Designing a nanobody against a SWIM zinc finger family protein

The target, a SWIM zinc finger family protein or possibly one domain of it: MMQFRLTEASIRNRVGEQSFKRGKRYFQQDAIMSPWIQGNMLKAKCWGSMPQPYHVWVQLGVNDIDSGECSCPVGDGGYCKHVAALLLMWLHKPDSFQEVEPLD

The starting nanobody, numbered sequentially along its chain like the target: QVQLVQSGGGLVQAGGSLRLSCAASVRGVTIPNMGWYRQAPGKQRELVADILYNGSEYYADSGKGRFTISRDNAKNTVYLQMNRLKPEDTAVYYCHAEYSDGRENDAWGQGTQVTVSS

Computed backbone of the complex, before any changes:
């Protein structure tokens, strides 16, 4: 079974150019913390403008990025820079994610 | 709208040092990311360094090991210490801030010329 291949182009198409560029900065600055994967669900925390980090997640699908969300002010639907940073972390540093067994 | 006011810059001989400063017009507001870009004549504007509110730093290869970025969160001010300057560092340096987590949240400084002579 062929796996969905995440690329920088697919991330850019998902979140848009501005969120992608900003998210790449956050990824390069190690703003993503405690990343983990359960099945095809990616989750992490990401620094932003608030004293506590934002919570961010992405559901990977078979052929595309199915959905995402972030607790930041513009995070509904998963089009923000924090979602882009999480996806870039998965693309470039997948071994940094802690694998968590699916519940049931 | 956030305004960024730059200071520093100028003419220096190769091997010398300069310190750039940039202060945002607001106080008591968390600015997630601040940094420096530069643009030499005929070239595209490029990232030099940036620093998150939590202190995480990034340096482009062109200045790595020679440049140090820092920020004073109480003053919303970012600094770039440039050491061992080379003629290739000659450019207009622009301060940049992402001043909120929303959309359309970037601010740019007016630019300052840095000229490094042989």
């Amino acid at each position: 079974m062929m796996q969905f291949r995440l690329t920088e182009a697919s991330i850019r198409n998902r979140v848009g150019e501005q969120s992608f560029k900003r998210g790449k900065r956050y990824f390069q600055q190690d703003a993503i913390m405690s990343p983990w994967i359960q099945g095809n669900m990616l989750k992490a925390k990401c620094w932003g403008s608030m004293p506590q980090p934002y919570h961010v997640w992405v559901q990977l699908g078979v052929n595309d990025i199915d959905s995402g969300e972030c607790s930041c002010p513009v995070g509904d639907g998963g089009y923000c820079k924090h979602v882009a940073a999480l996806l870039l972390m998965w693309l470039h540093k997948p071994d940094s994610f802690q694998e968590v067994e699916p519940l049931d | 709208q956030v305004q960024l006011v730059q200071s520093g810059g100028g003419l220096v001989q190769a091997g010398g040092s300069l310190r750039l400063s940039c202060a945002a017009s607001v106080r008591g507001v968390t600015i997630p990311n601040m940094g420096w870009y530069r643009q030499a004549p005929g070239k595209q504007r490029e990232l030099v360094a940036d620093i998150l509110y939590n202190g995480s730093e990034y340096y482009a290869d062109s200045g790595k090991g020679r440049f140090t970025i820092s920020r004073d969160n109480a003053k919303n001010t970012v600094y770039l210490q440039m050491n061992r300057l080379k003629p290739e560092d000659t450019a207009v340096y622009y301060c940049h801030a992402e001043y909120s987590d929303g959309r359309e949240n970037d601010a740019w400084g007016q630019g300052t010329q840095v000229t490094v002579s042989s």

All structures and binding changes here are computed predictions, not measurements.

1. Problem: Would Leu52Tyr, in the binder's CDR2 loop, tighten or loosen the predicted grip on the target? Solution: Loosen it. The mutation trades an aliphatic side chain for a larger aromatic one. Neither version settles reliably on the target, so contacts cannot explain the loss. The starting sequence remains the baseline, the best design so far.

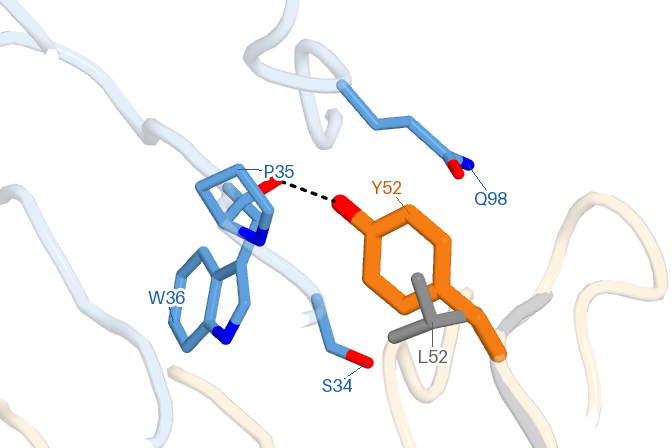
Leu52Tyr with target Ser34, Pro35, Trp36 and Gln98, the old binder laid onto the new pose; in close-ups the old side chain is gray, the new one orange and the target's residues blue. Here and below, any dashes link polar atoms that lie close in one sampled model; a bond that most other predictions lack is treated as absent in the text.

2. Problem: Can you assess whether Thr30Ser/Tyr53Thr, in CDR1 and CDR2, makes a better or a worse binder? Solution: A worse binder, by prediction. Both side chains shrink while keeping a hydroxyl, but with the docking uncertain before and after, no interaction can be blamed. The baseline stands.

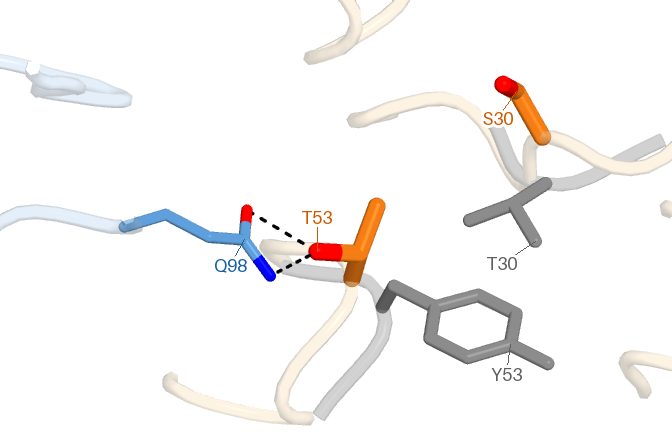
Thr30Ser/Tyr53Thr with target Gln98, the old binder overlaid on the new pose.

3. Problem: Is the Asn33Leu variant predicted to be the better binder? Solution: No, it is predicted worse. Leucine removes a hydrogen-bonding amide from CDR1, though without a dependable pose we cannot say whether that is the cause. Asn33 stays.

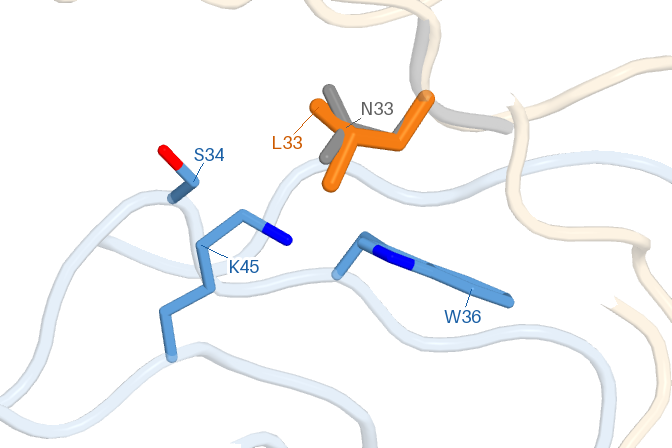
Asn33Leu with target Ser34, Trp36 and Lys45, the old binder overlaid on the new pose.

4. Problem: What's the binding verdict on Asp50Leu/Leu52Tyr? Solution: Unfavorable: weaker predicted binding. CDR2 loses a negative charge and gains hydrophobic bulk, and its placement remains unresolved. Leu52Tyr also loses on its own, so this design says little about Asp50Leu. Neither is kept.

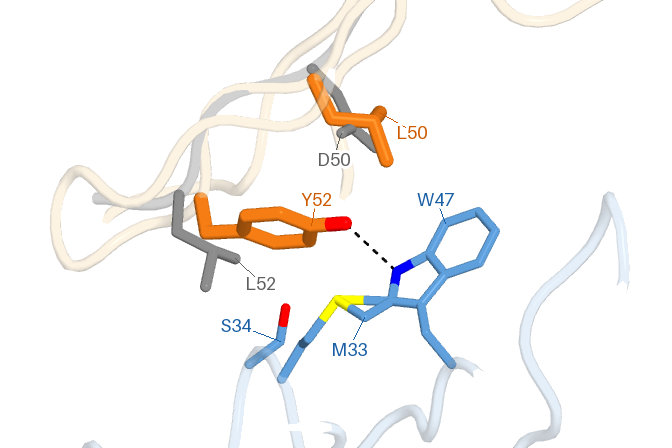
Asp50Leu/Leu52Tyr with target Met33, Ser34 and Trp47, the old binder overlaid on the new pose.

5. Problem: Would Ser100Glu/Arg103Gly tighten or loosen the modelled grip? Solution: Neither, likely. CDR3 becomes more negative, gaining a carboxylate and losing an arginine, but no trustworthy interface emerges. The baseline is unchanged.

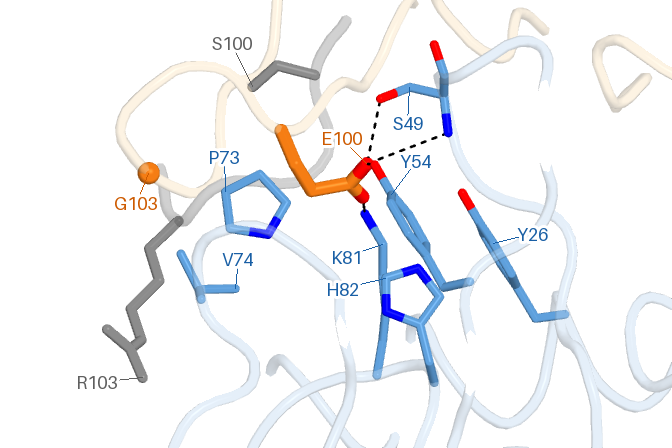
Ser100Glu/Arg103Gly with target Tyr26, Ser49, Tyr54, Pro73, Val74, Lys81 and His82.

6. Problem: Does Leu52Lys/Asp106Pro turn this into a better or a worse binder? Solution: A worse one, in the model. CDR2 gains a positive charge, while CDR3 exchanges an acid for a backbone-restricting proline. The pose is again too uncertain to offer a reason, and both mutations are dropped.

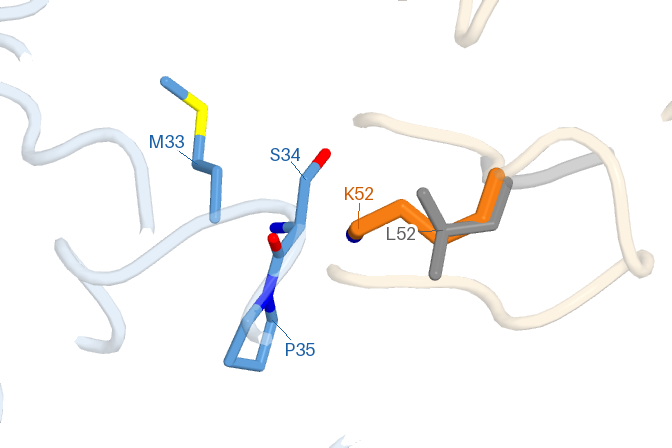
Leu52Lys with target Met33, Ser34 and Pro35, the old binder overlaid on the new pose.

7. Problem: Is Pro32Glu/Glu98Asp predicted to give the better binder? Solution: Yes, far better. A defined interface now appears. In CDR1, Glu32 forms a salt bridge with target Lys81, hydrogen-bonds to target Tyr26 and His82, and lies against target Gly48 and Ser49. In CDR3, Asp98 touches and hydrogen-bonds to the same Tyr26. Carboxylates plausibly suit this patch of positive charge and hydrogen-bond donors, and proline has no such group to offer. The mutations arrive together, so they share the credit, and this design becomes the baseline.

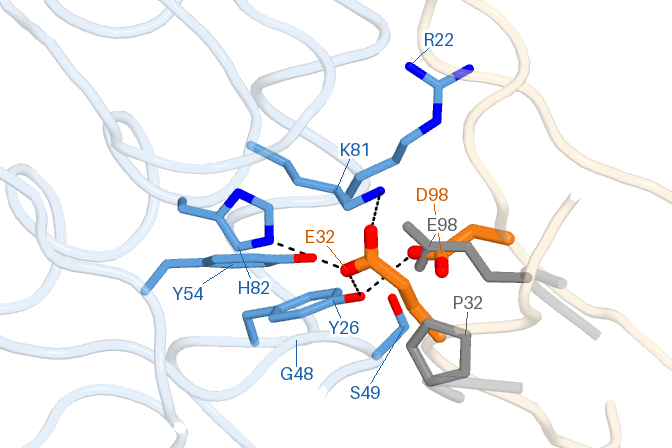
Pro32Glu/Glu98Asp with target Arg22, Tyr26, Gly48, Ser49, Tyr54, Lys81 and His82.

8. Problem: What's the verdict on Glu32Leu/Leu52Asn? Solution: Strongly unfavorable: much weaker predicted binding. The complex loses its defined pose. Leucine cannot reproduce Glu32's salt bridge and hydrogen bonds, while asparagine puts a polar group where Leu52 rests against target Tyr26, Gln29 and Ala31. Either mismatch could be responsible. The baseline holds.

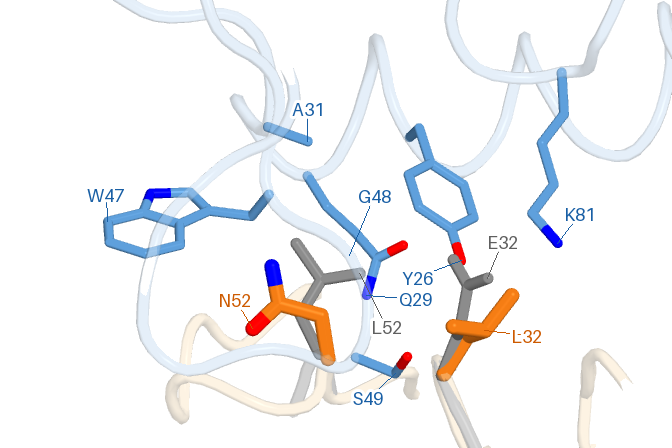
Glu32Leu/Leu52Asn laid onto the earlier design's pose, with target Tyr26, Gln29, Ala31, Trp47, Gly48, Ser49 and Lys81.

9. Problem: Would Glu104Asp, in CDR3, tighten or loosen the predicted grip? Solution: Tighten it. Like the glutamate, Asp104 hydrogen-bonds to target Ser19 and the Lys81 backbone, pairs with the Lys81 charge, and sits against Cys80 and Lys81. It gives up the contact and salt bridge with target Arg22 but now nestles against Ser19. Elsewhere, the binder's Asn33 backbone gains a hydrogen bond to target Tyr26, and binder Asp50 and Tyr58 meet target Arg25, with Tyr58 leaving Gln28. The shorter acid may let the whole binder seat better. Asp104 joins the baseline.

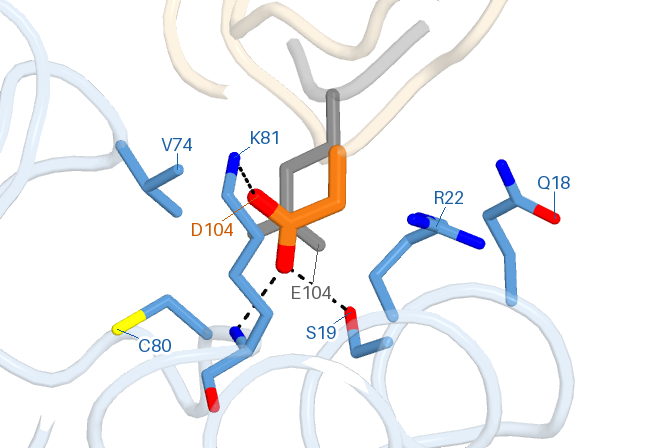
Glu104Asp with target Gln18, Ser19, Arg22, Val74, Cys80 and Lys81.

10. Problem: Can you judge whether Ile31Phe/His96Arg makes a better or a worse binder? Solution: A much worse binder, by prediction. In CDR1, Phe31 only grazes target Ser49, as isoleucine does. In CDR3, His96 has just a slight contact with target Arg22, but Arg96 brings a positive charge close to it. Binder Asp98 loses the salt bridge it has with Arg22 in the baseline, Asp104 shifts from target Ser19 toward Arg22, and Asp106 loses its hydrogen bond to target Gln18, although Ser100 picks up target Pro73. Repulsion is a likely cause, but Phe31 is not tested separately. Neither mutation is kept.

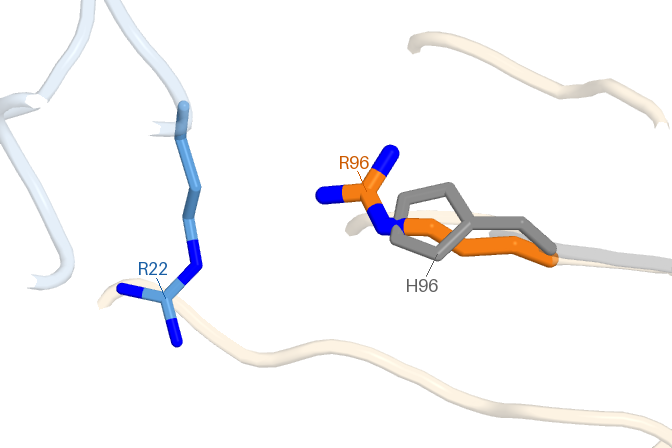
His96Arg with target Arg22.

11. Problem: Is the Asp98His/Asp104Tyr variant predicted to bind better? Solution: No, far worse. It no longer docks convincingly. In the baseline, Asp98 pairs with target Arg22 and hydrogen-bonds to Tyr26, while Asp104 engages target Ser19 and Lys81. Larger, mostly neutral rings cannot replace those salt bridges and may crowd the site, though we cannot divide the damage between them. Both aspartates stay.

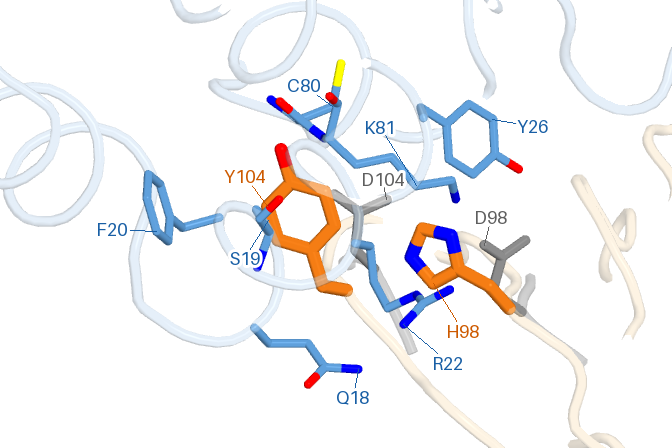
Asp98His/Asp104Tyr laid onto the earlier design's pose, with target Gln18, Ser19, Phe20, Arg22, Tyr26, Cys80 and Lys81.

12. Problem: What's the binding verdict on Glu32Ala/Asn33Asp? Solution: Strongly unfavorable: much weaker computed binding. No reliable pose survives. Alanine lacks the carboxylate that reaches target Tyr26, Lys81 and His82, and aspartate alters Asn33, which lies against target Tyr26 and hydrogen-bonds to Gln29. CDR1 keeps its net charge, which suggests that the placement of the acid matters. The baseline is retained.

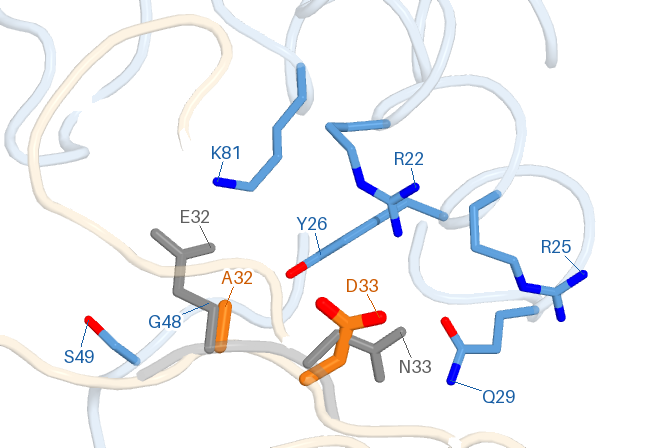
Glu32Ala/Asn33Asp laid onto the earlier design's pose, with target Arg22, Arg25, Tyr26, Gln29, Gly48, Ser49 and Lys81.

13. Problem: Would Arg103Lys tighten or loosen the modelled grip? Solution: Neither, likely. Both positive side chains merely brush target Val74, so this CDR3 position seems peripheral. Binder Asp106 slips away from target Arg22 with little apparent cost. The baseline keeps Arg103.

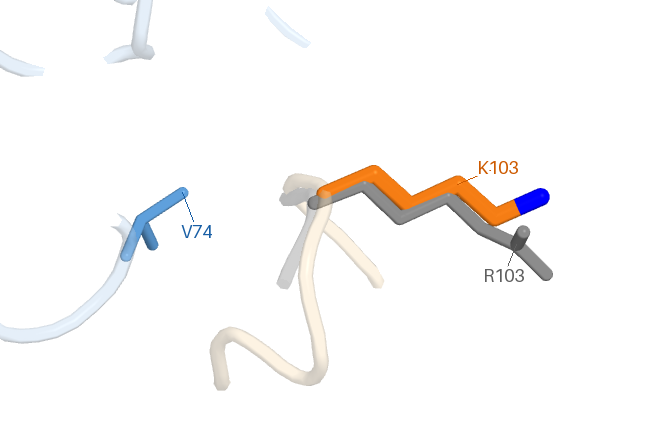
Arg103Lys with target Val74.

14. Problem: On the present baseline, does Thr30Ser/Tyr53Thr make a better or a worse binder? Solution: A better binder, in the model. Ser30 has less contact with target Ser49 than threonine does. Tyr53 leans on target Ser49 and Met50, whereas Thr53 keeps Met50 and hydrogen-bonds to the Gly48 backbone. Binder Ser100 gains target Pro73, and Asp106 loses its bond to target Gln18. A short hydroxyl side chain may fit this target loop well, though neither mutation is isolated. The same pair loses in design 2, so its value evidently depends on the rest of the binder. Both enter the baseline.

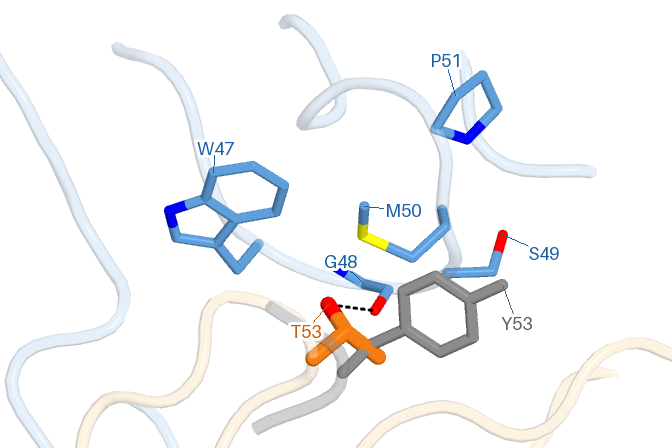
Tyr53Thr with target Trp47, Gly48, Ser49, Met50 and Pro51.

15. Problem: Is Asn54Phe, in CDR2, predicted to give the better binder? Solution: No, a worse one. Asn54 touches target Trp47, and phenylalanine extends that contact to Met50 and Pro51. Binder Ser56 gains a hydrogen bond to the target's Gln29 backbone, and binder His96 gains one to Arg22. However, Thr53 loses both its Gly48 bond and its Met50 contact, and the Asn33 backbone lets go of target Tyr26. The ring seems to win its hydrophobic contacts at its neighbors' expense. Asn54 stays.

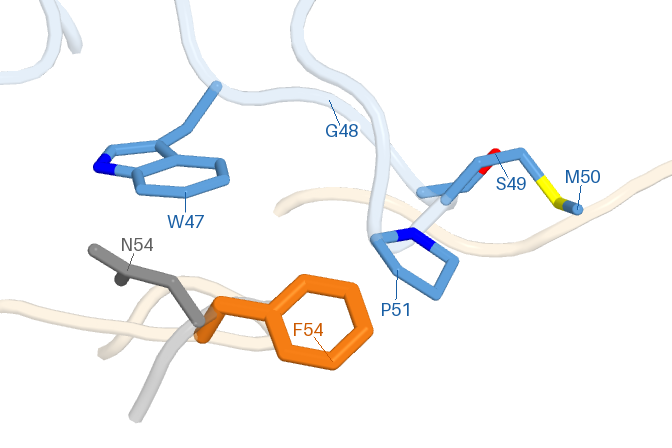
Asn54Phe with target Trp47, Gly48, Ser49, Met50 and Pro51.

16. Problem: What's the verdict on Gly102Asp, in CDR3? Solution: Unfavorable: weaker predicted binding. Gly102 hardly reaches target Val74, while Asp102 forms salt bridges with target Arg22 and Lys81 and a backbone hydrogen bond to Arg22. Binder Tyr99 and Arg103 gain hydrogen bonds too. Yet Asp104 loses its bonds to target Ser19 and the Lys81 backbone, along with its Cys80 contact. The new acid may compete with Asp104, or the loop may need glycine's flexibility. The baseline keeps Gly102.

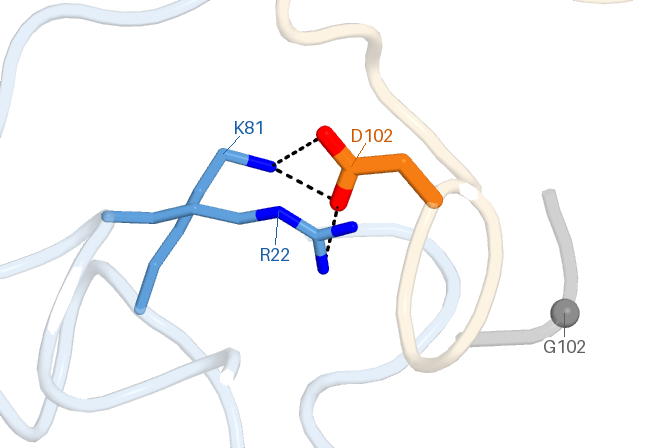
Gly102Asp with target Arg22 and Lys81, the old binder overlaid on the new pose.

The best design overall is design 14, carrying Thr30Ser/Pro32Glu/Tyr53Thr/Glu98Asp/Glu104Asp. It is predicted to bind far better than the start, with moderate confidence in the interface.

Its sequence: QVQLVQSGGGLVQAGGSLRLSCAASVRGVSIENMGWYRQAPGKQRELVADILTNGSEYYADSGKGRFTISRDNAKNTVYLQMNRLKPEDTAVYYCHADYSDGRDNDAWGQGTQVTVSS

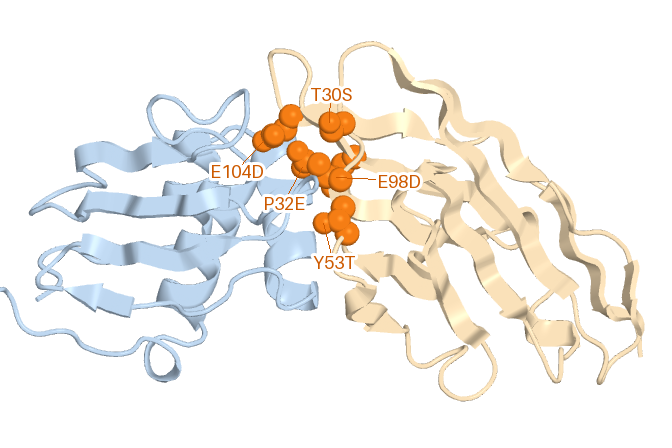
The final complex, with the target pale blue, the binder pale orange and the side chains that differ from the start as orange spheres.

What does this target want? The predictions favor well-placed acids facing its basic, polar surface. Binder Glu32 reaches target Lys81, Tyr26, Tyr54 and His82. Binder Asp98 serves target Arg22 and Tyr26, and position 104 prefers aspartate to glutamate beside target Ser19 and Lys81. Binder Asp50 pairs with target Arg25, though it is never varied alone.

Around these charges, the models favor modest side chains on the binder: Asn33 and Leu52 against target Tyr26 and Gln29, and Thr53 and Asn54 along the target's Trp47 to Met50 stretch. Binder Leu47 and Tyr58 rest on target Arg25, and Ser100 on target Pro73 and Val74.

The predictions disfavor designs that strip the acids from binder positions 32, 98 and 104, or that bring a positive charge near target Arg22. They also disfavor phenylalanine at 54 and an extra acid at 102, where new contacts come at the cost of established hydrogen bonds.